# Mutating a nanobody against ribosomal silencing factor RsfS

Target, bacterial RsfS: MDTEQLLKTITSVIEDLKGLEVLSINVENKNAFADYMVLCHGTSSAHVKGISDKIGLTLKKEHLLPLGVEGYNEGQWVLMDYDAVIVHIFTESIRDAYQLEDLYKTTVNRDEPCEKSE

Starting nanobody, numbered sequentially along the chain: QVQLVESGGGLVQAGGSLRLSCAVSGRISASQALGWFRQAPGKEREFVATIQQSLGAPLYADSVKGRFTISRDTAKNMVFLQMNSLKIEDTALYYCAVLRPFSISPNINPDDVAYWGQGTQVTVSS

In silico complex, binder last:
Amino acid sequence: MDTEQLLKTITSVIEDLKGLEVLSINVENKNAFADYMVLCHGTSSAHVKGISDKIGLTLKKEHLLPLGVEGYNEGQWVLMDYDAVIVHIFTESIRDAYQLEDLYKTTVNRDEPCEKSE
Amino acid sequence: QVQLVESGGGLVQAGGSLRLSCAVSGRISASQALGWFRQAPGKEREFVATIQQSLGAPLYADSVKGRFTISRDTAKNMVFLQMNSLKIEDTALYYCAVLRPFSISPNINPDDVAYWGQGTQVTVSS
């Protein structure tokens, strides 16, 4: 599954489950963890877990397992690492605590390259 | 297994600026945060700023909001603290820190830290 198809599949699942404020961000060359990030939030811990579950099941049918899933048990902020794509699913309270509204409107990558200072 | 090396501390006049750097050796996960704490003489270590590694979302203590900016380079495993409009009360030993995964409480405290650096001294004079 190429990256474009992976993004479309993840985004479609999130929209089907009524995930909120879905955003895909190209972070290639700005983030060492992925080429793209997909952000959304749910209305509750159960909603966040449900989105995560459906993404996992849908991609498993395509024989794609994540490299890692973190934060699932608490359901406040779930990270799903699909190598080229990292999915962030969080509650509204986490979105507010990190002031993520600003990130939704701009690039989320705030890396400053170190090569000039080193 | 994780080591943190701070640099960039020094003596600066009030109203001035400094930029701290921290190099992290070892593996950290996308779910962890890197950050800065500080300890003034006779006081406990206090939270200054963190940045979540994958998302790049920063958090700041109220006392430094608008004056300090945290940033990072995930490819080189580095975190930076740009400190502007420095005040005498900013004088402290500044520690780089790696936080435990998903340490996202608004009351970030030293118990949330998995690994500490040695610290770099920042002294603000009048």
């Amino acid at each position: 599954m190429d990256t474009e198809q992976l993004l479309k599949t993840i985004t479609s699942v999130i929209e089907d489950l009524k995930g909120l404020e879905v955003l895909s961000i190209n972070v290639e060359n700005k983030n060492a963890f992925a080429d793209y990030m997909v952000l959304c939030h749910g209305t509750s811990s159960a909603h966040v877990k449900g989105i995560s579950d459906k993404i996992g099941l849908t991609l498993k049918k395509e024989h794609l397992l994540p490299l890692g899933v973190e934060g699932y048990n608490e359901g406040q902020w779930v990270l799903m690492d699909y190598d080229a794509v990292i999915v962030h699913i969080f509650t509204e309270s986490i979105r507010d605590a990190y002031q993520l509204e600003d990130l939704y409107k701009t690039t989320v990558n705030r890396d400053e390259p170190c090569e000039k200072s080193e | 297994q994780v080591q943190l090396v701070e640099s960039g501390g020094g003596l600066v006049q009030a109203g001035g600026s400094l930029r701290l750097s921290c190099a992290v050796s070892g593996r950290i996960s996308a779910s962890q945060a890197l950050g800065w704490f500080r300890q003034a003489p006779g006081k406990e270590r206090e939270f200054v700023a963190t940045i979540q590694q994958s998302l790049g979302a920063p958090l700041y203590a109220d006392s430094v909001k608008g004056r300090f900016t945290i940033s990072r380079d995930t490819a080189k495993n580095m975190v930076f603290l740009q400190m502007n409009s420095l005040k005498i009360e900013d004088t402290a030993l500044y520690y780089c820190a790696v936080l435990r995964p998903f340490s996202i409480s608004p009351n970030i405290n030293p118990d949330d830290v998995a690994y500490w650096g040695q610290g770099t001294q920042v002294t603000v004079s009048s």

Nothing here is measured in a lab: every structure and outcome is a computed prediction.

## A30Y

Is predicted binding better after A30Y, in the binder's CDR1? No, it is worse.

The original alanine rests against target F33. Tyrosine may be too bulky for this spot, but the mutant cannot be placed reliably on the target, so no contacts confirm that. The starting sequence remains the working design.

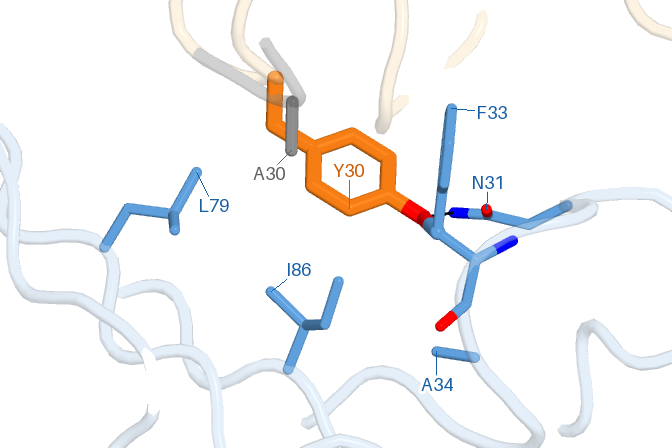
A30Y near target F33, L79 and I86, with the old side chain in gray, the new one in orange and target residues in blue. In every panel, a dashed line is a polar contact in that particular model; the text counts only contacts that most of the models share.

## A30P and S31I

If we introduce A30P and S31I together in CDR1, should we expect the binder to improve? No, expect a large decline.

Binder A30 lies against target F33, and binder S31 against target E70. Proline restricts the backbone, while isoleucine puts a branched, nonpolar group where serine met an acid. With two changes and no dependable pose, neither can be singled out. The pair is dropped.

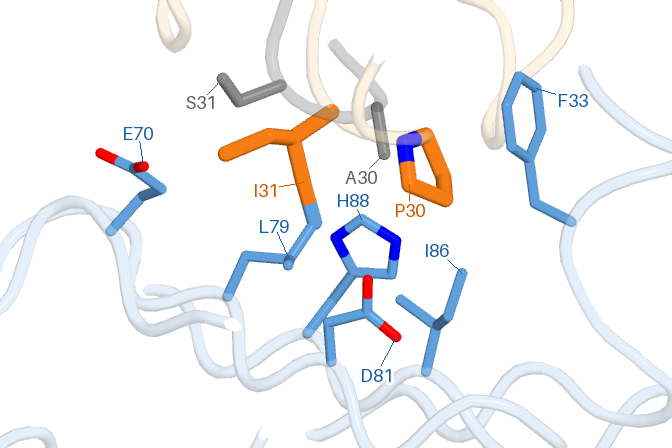
A30P and S31I with target F33, E70, L79 and I86.

## F102Y

Which direction does predicted affinity move with F102Y, in CDR3? Downward.

Binder F102 nestles among target E70, G71, W77 and L79. Tyrosine adds only a hydroxyl, which could be costly to bury against largely nonpolar neighbors. That is an inference, since the mutant's position on the target is uncertain. Phenylalanine stays.

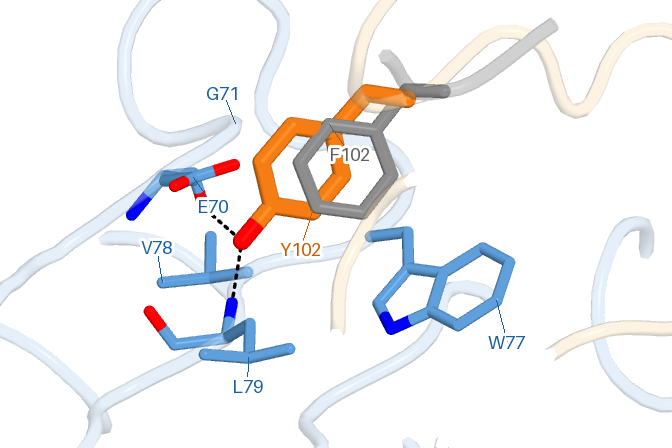
F102Y with target E70, G71, W77 and L79.

## G56T

Is the CDR2 mutant G56T likely to gain or lose affinity? It is likely to lose affinity.

Binder G56 makes no consistent contact with the target, and the mutant has no trustworthy pose, so contacts do not explain the loss. Glycine may allow a backbone shape that threonine resists, helping its neighbors L55 and A57 reach the target. It is retained.

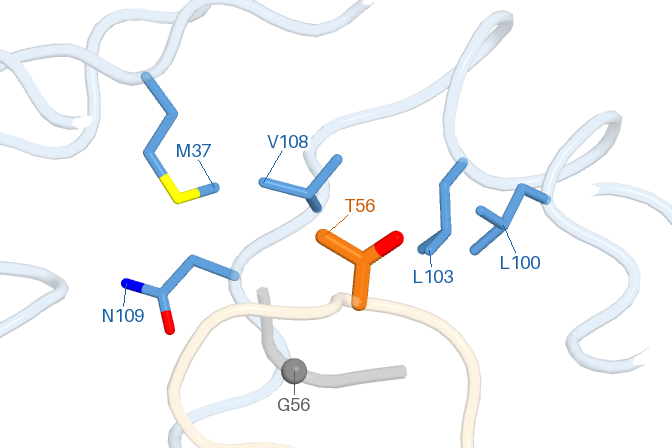
G56T laid onto the earlier design's pose, near target M37, L100 and L103.

## R100K and P101D

Would R100K and P101D, both in CDR3, hurt the binder's grip? No, they are predicted to improve it.

Binder position 100 has no lasting target contact as either arginine or lysine. P101 only grazes target E70, whereas D101 lies against it, bringing two negative charges close. Elsewhere, binder A57 gains contact with target W77. Perhaps removing proline lets the loop settle well enough to offset the repulsion, though the two mutations cannot be separated. Both enter the working design.

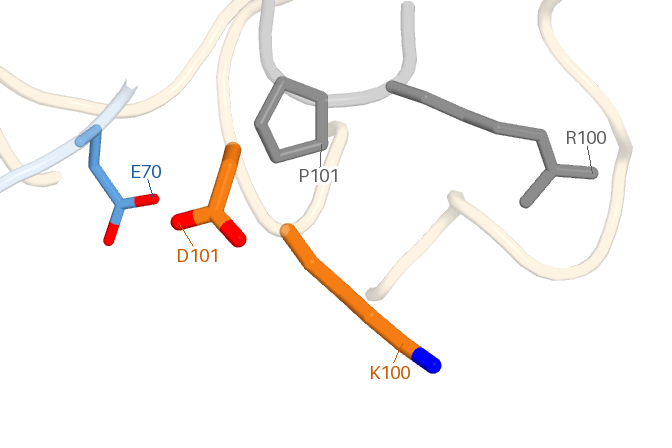
R100K and P101D with target E70.

## A30P and Q53W

Is predicted binding better with A30P in CDR1 and Q53W in CDR2? Better, yes.

Binder P30 keeps the contacts that alanine has in the working design, with target F33 and I86. Despite its size, W53 only brushes F33, where glutamine sat against it. The gains lie nearby: binder S31 reaches target L79, and binder S54 and T74 pack against F33, although S54 loses a backbone hydrogen bond to target N31.

The loops may be fitting more closely around this hydrophobic patch. Neither mutation earns the credit alone, but proline at 30 is evidently tolerated in this setting. Both are carried forward.

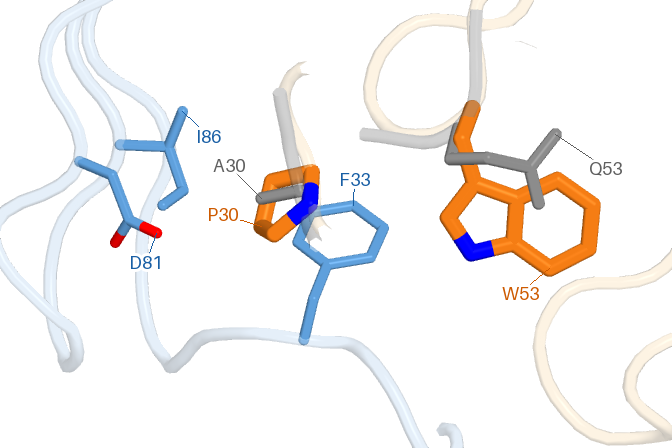
A30P and Q53W with target F33, D81 and I86.

## S54F and P58S

If we make S54F and P58S in CDR2, should we expect improvement? No, expect a steep decline.

Binder S54 touches target F33 and hydrogen-bonds to target H88, while binder P58 just skims target Y98 and L103. Phenylalanine cannot make that bond and needs much more room, and serine at 58 may loosen the loop. No reliable pose emerges to distinguish these possibilities. The working design is unchanged.

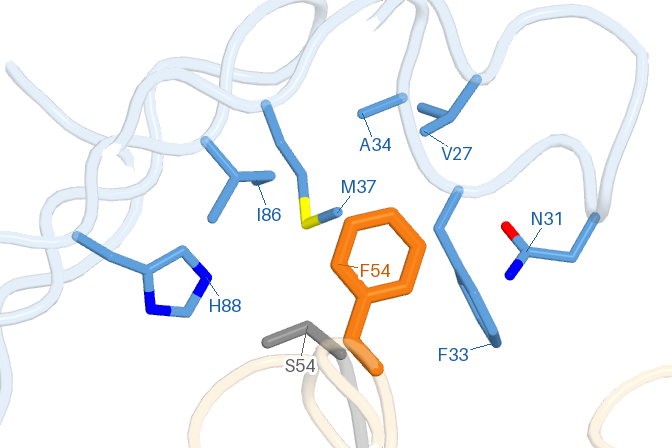
S54F with target N31, F33, M37 and H88.

## G56D and D101Q

Which way does predicted affinity move with G56D in CDR2 and D101Q in CDR3? Downward.

Binder Q101 replaces the charge repulsion with a hydrogen bond to target E70, which looks favorable. Binder W53, L55 and L59 also gain contacts with target F33, L39 and Y98, respectively, though binder F102 loses E70. D56, like glycine, scarcely reaches target L103.

The contacts do not readily explain the decline. Given the result for G56T, losing glycine is a plausible cause, but it is not isolated here. Neither mutation is kept.

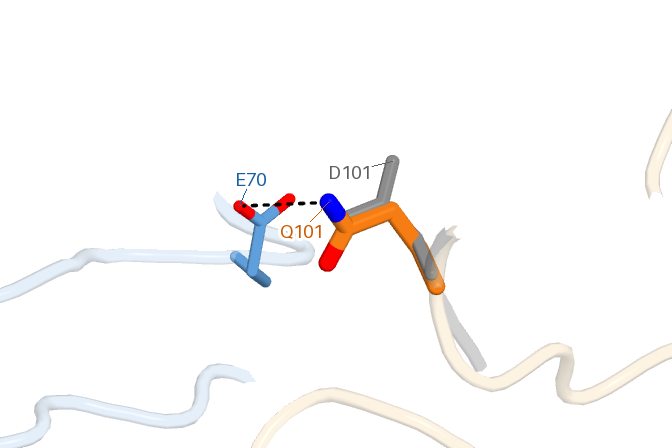
D101Q with target E70.

## G56D and I104V

Is a mutant combining G56D with I104V, in CDR3, likely to gain or lose affinity? It is likely to lose a great deal.

Binder I104 lies against target Q76 and W77, while the shorter valine meets target Y98 instead. D56 has no regular contact. Binder A57 loses target W77, and binder D101 loses target E70. On the other side, binder W53 packs against target F33, and framework R72 and T74 hydrogen-bond to the backbone of target K30 and A32.

This suggests a shifted pose whose new bonds do not repay the lost packing around W77. Either mutation could contribute, and both are discarded.

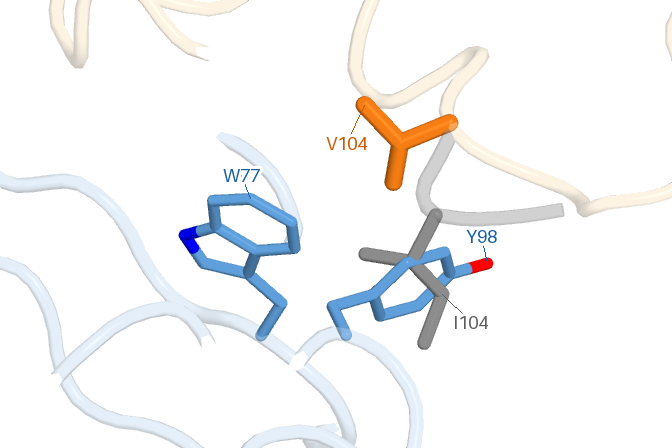
I104V with target W77 and Y98, the old binder laid onto the new pose.

## P30I and S54M

Would P30I in CDR1 and S54M in CDR2 hurt the binder's grip? Yes, they are predicted to weaken it greatly.

Binder I30 keeps target F33 but trades I86 for L79 and D81. Binder M54 spreads across target F33, M37 and I86, giving up the hydrogen bond to H88. Although binder W53, L59 and F102 gain contacts, binder S31, A57 and D101 lose theirs with target L79, W77 and E70, respectively.

Larger nonpolar side chains may displace the loops here. Both pairs that replace S54 fare badly, which hints that its small size or hydroxyl matters. P30 and S54 stay.

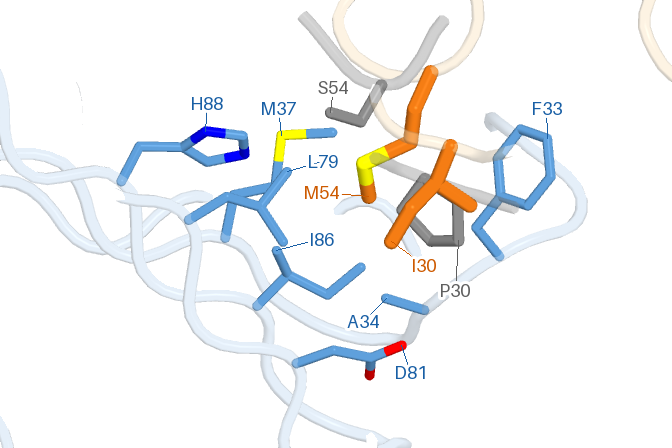
P30I and S54M with target F33, M37, L79, D81, I86 and H88.

## L55D

Is predicted binding better after L55D, in CDR2? No, it is far worse.

Binder L55 sits among target M37, W77, H88 and F90, a mostly hydrophobic pocket. Aspartate would lose that nonpolar packing and carry a charge into a place poorly suited to it. The mutant has no dependable pose, so this explanation is inferred, but the single change shows how much the prediction relies on this position. Leucine stays.

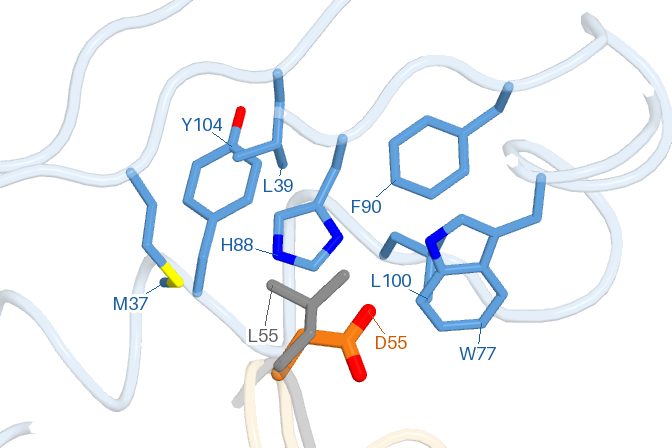
L55D laid onto the earlier design's pose, among target M37, W77, H88 and F90.

## D101S

If we introduce D101S in CDR3, should we expect the binder to improve? Yes, improvement is expected.

Binder D101 presses a negative charge against target E70. Serine removes the repulsion and forms a hydrogen bond with that glutamate, a likely reason for the gain. Glutamine also made such a bond, but its pairing with G56D may have hidden any benefit. S101 joins the working design.

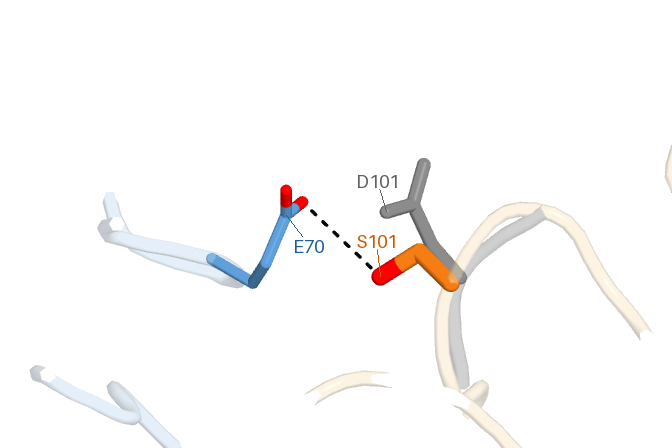
D101S with target E70.

## S31Y and L59T

Which direction does predicted affinity move with S31Y in CDR1 and L59T in CDR2? Sharply downward.

Binder Y31 touches the same target residues as serine, E70 and L79, so its bulk wins no new partner. Binder T59 exchanges leucine's packing against target Y98 for a hydrogen bond to it. Binder L55 and I104 gain contacts with target L39 and Y98, respectively.

The contacts leave so large a loss unexplained. Crowding at 31 or reduced nonpolar cover on target Y98 could contribute. The pair is set aside.

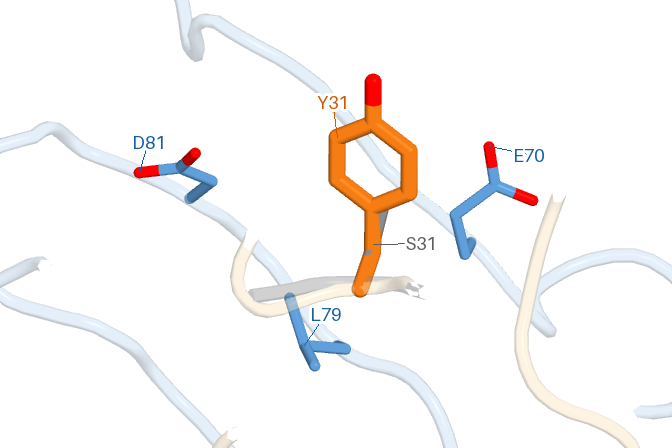
S31Y with target E70, L79 and D81.

## A57Y

Is the CDR2 mutant A57Y likely to gain or lose affinity? It is likely to lose affinity.

Binder Y57 keeps alanine's contacts with target W77 and Y98 and extends to target L100 and L103. Meanwhile, CDR3 loses ground: S101 no longer hydrogen-bonds to target E70, F102 also leaves E70, and I104 loses target I94. The larger ring may tilt the binder, improving local packing at the expense of another loop. Alanine stays.

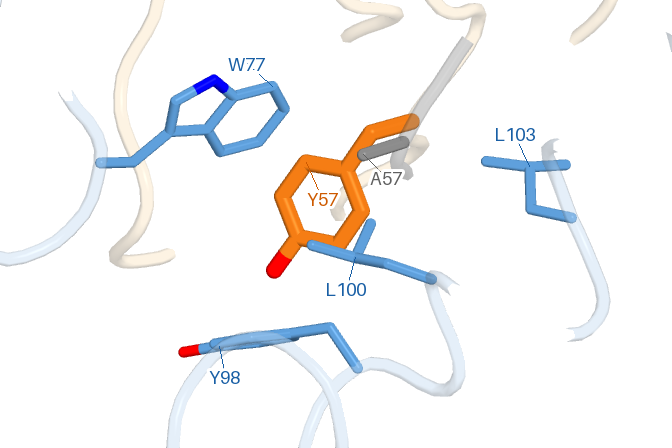
A57Y with target W77, Y98, L100 and L103.

## W53L and P58V

Would W53L and P58V, both in CDR2, hurt the binder's grip? Yes, they are predicted to weaken it.

Binder L53 lies against target F33, as tryptophan does in the working design. V58 keeps proline's faint touch on target Y98 but loses L103. Binder I28 and P30 gain target F33 and D81, respectively, while binder S54 and T74 both lose F33. A smaller side chain at 53 or a looser backbone at 58 may rearrange the fit around that ring. Neither mutation is adopted.

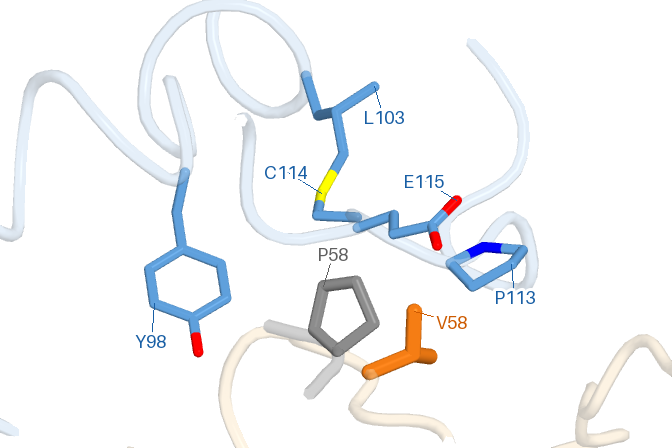
P58V with target Y98 and L103.

## The resulting design

The best design is the one reached with D101S. Relative to the start, it carries A30P, Q53W, R100K and P101S. It is predicted to bind far better, with moderate confidence in the modelled interface.

Its sequence: QVQLVESGGGLVQAGGSLRLSCAVSGRISPSQALGWFRQAPGKEREFVATIQWSLGAPLYADSVKGRFTISRDTAKNMVFLQMNSLKIEDTALYYCAVLKSFSISPNINPDDVAYWGQGTQVTVSS

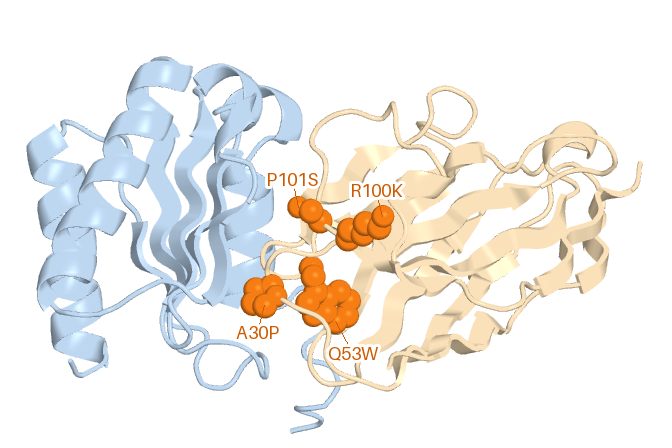
The whole final complex, with the target in pale blue, the binder in pale orange and side chains that differ from the start as orange spheres.

## What RsfS wants from a binder

The predictions favor nonpolar packing around target W77, which binder Q52, L55, A57, F102 and I104 all touch. Single mutations support leucine over a charge at 55, small alanine over tyrosine at 57, and phenylalanine over tyrosine at 102. Binder I104, which also meets target Q76 and I94, and binder L59, against target Y98, appear worth keeping, though they are changed only in pairs.

Around target F33, the favored arrangement is a compact P30 together with W53, S54 and framework T74, with S54 hydrogen-bonding to target H88. Beside target E70, the predictions prefer a small, neutral hydrogen-bond donor at binder 101 to an acid. Binder R72 remains close to target R110, a like-charge pairing that is untested.

The predictions argue against replacing binder G56, putting an acid at 55, or adding bulk at 30 and 57. Evidence from paired mutations also discourages large side chains at 31 and 54. On this target, extra contacts at one position can cost the fit of another loop.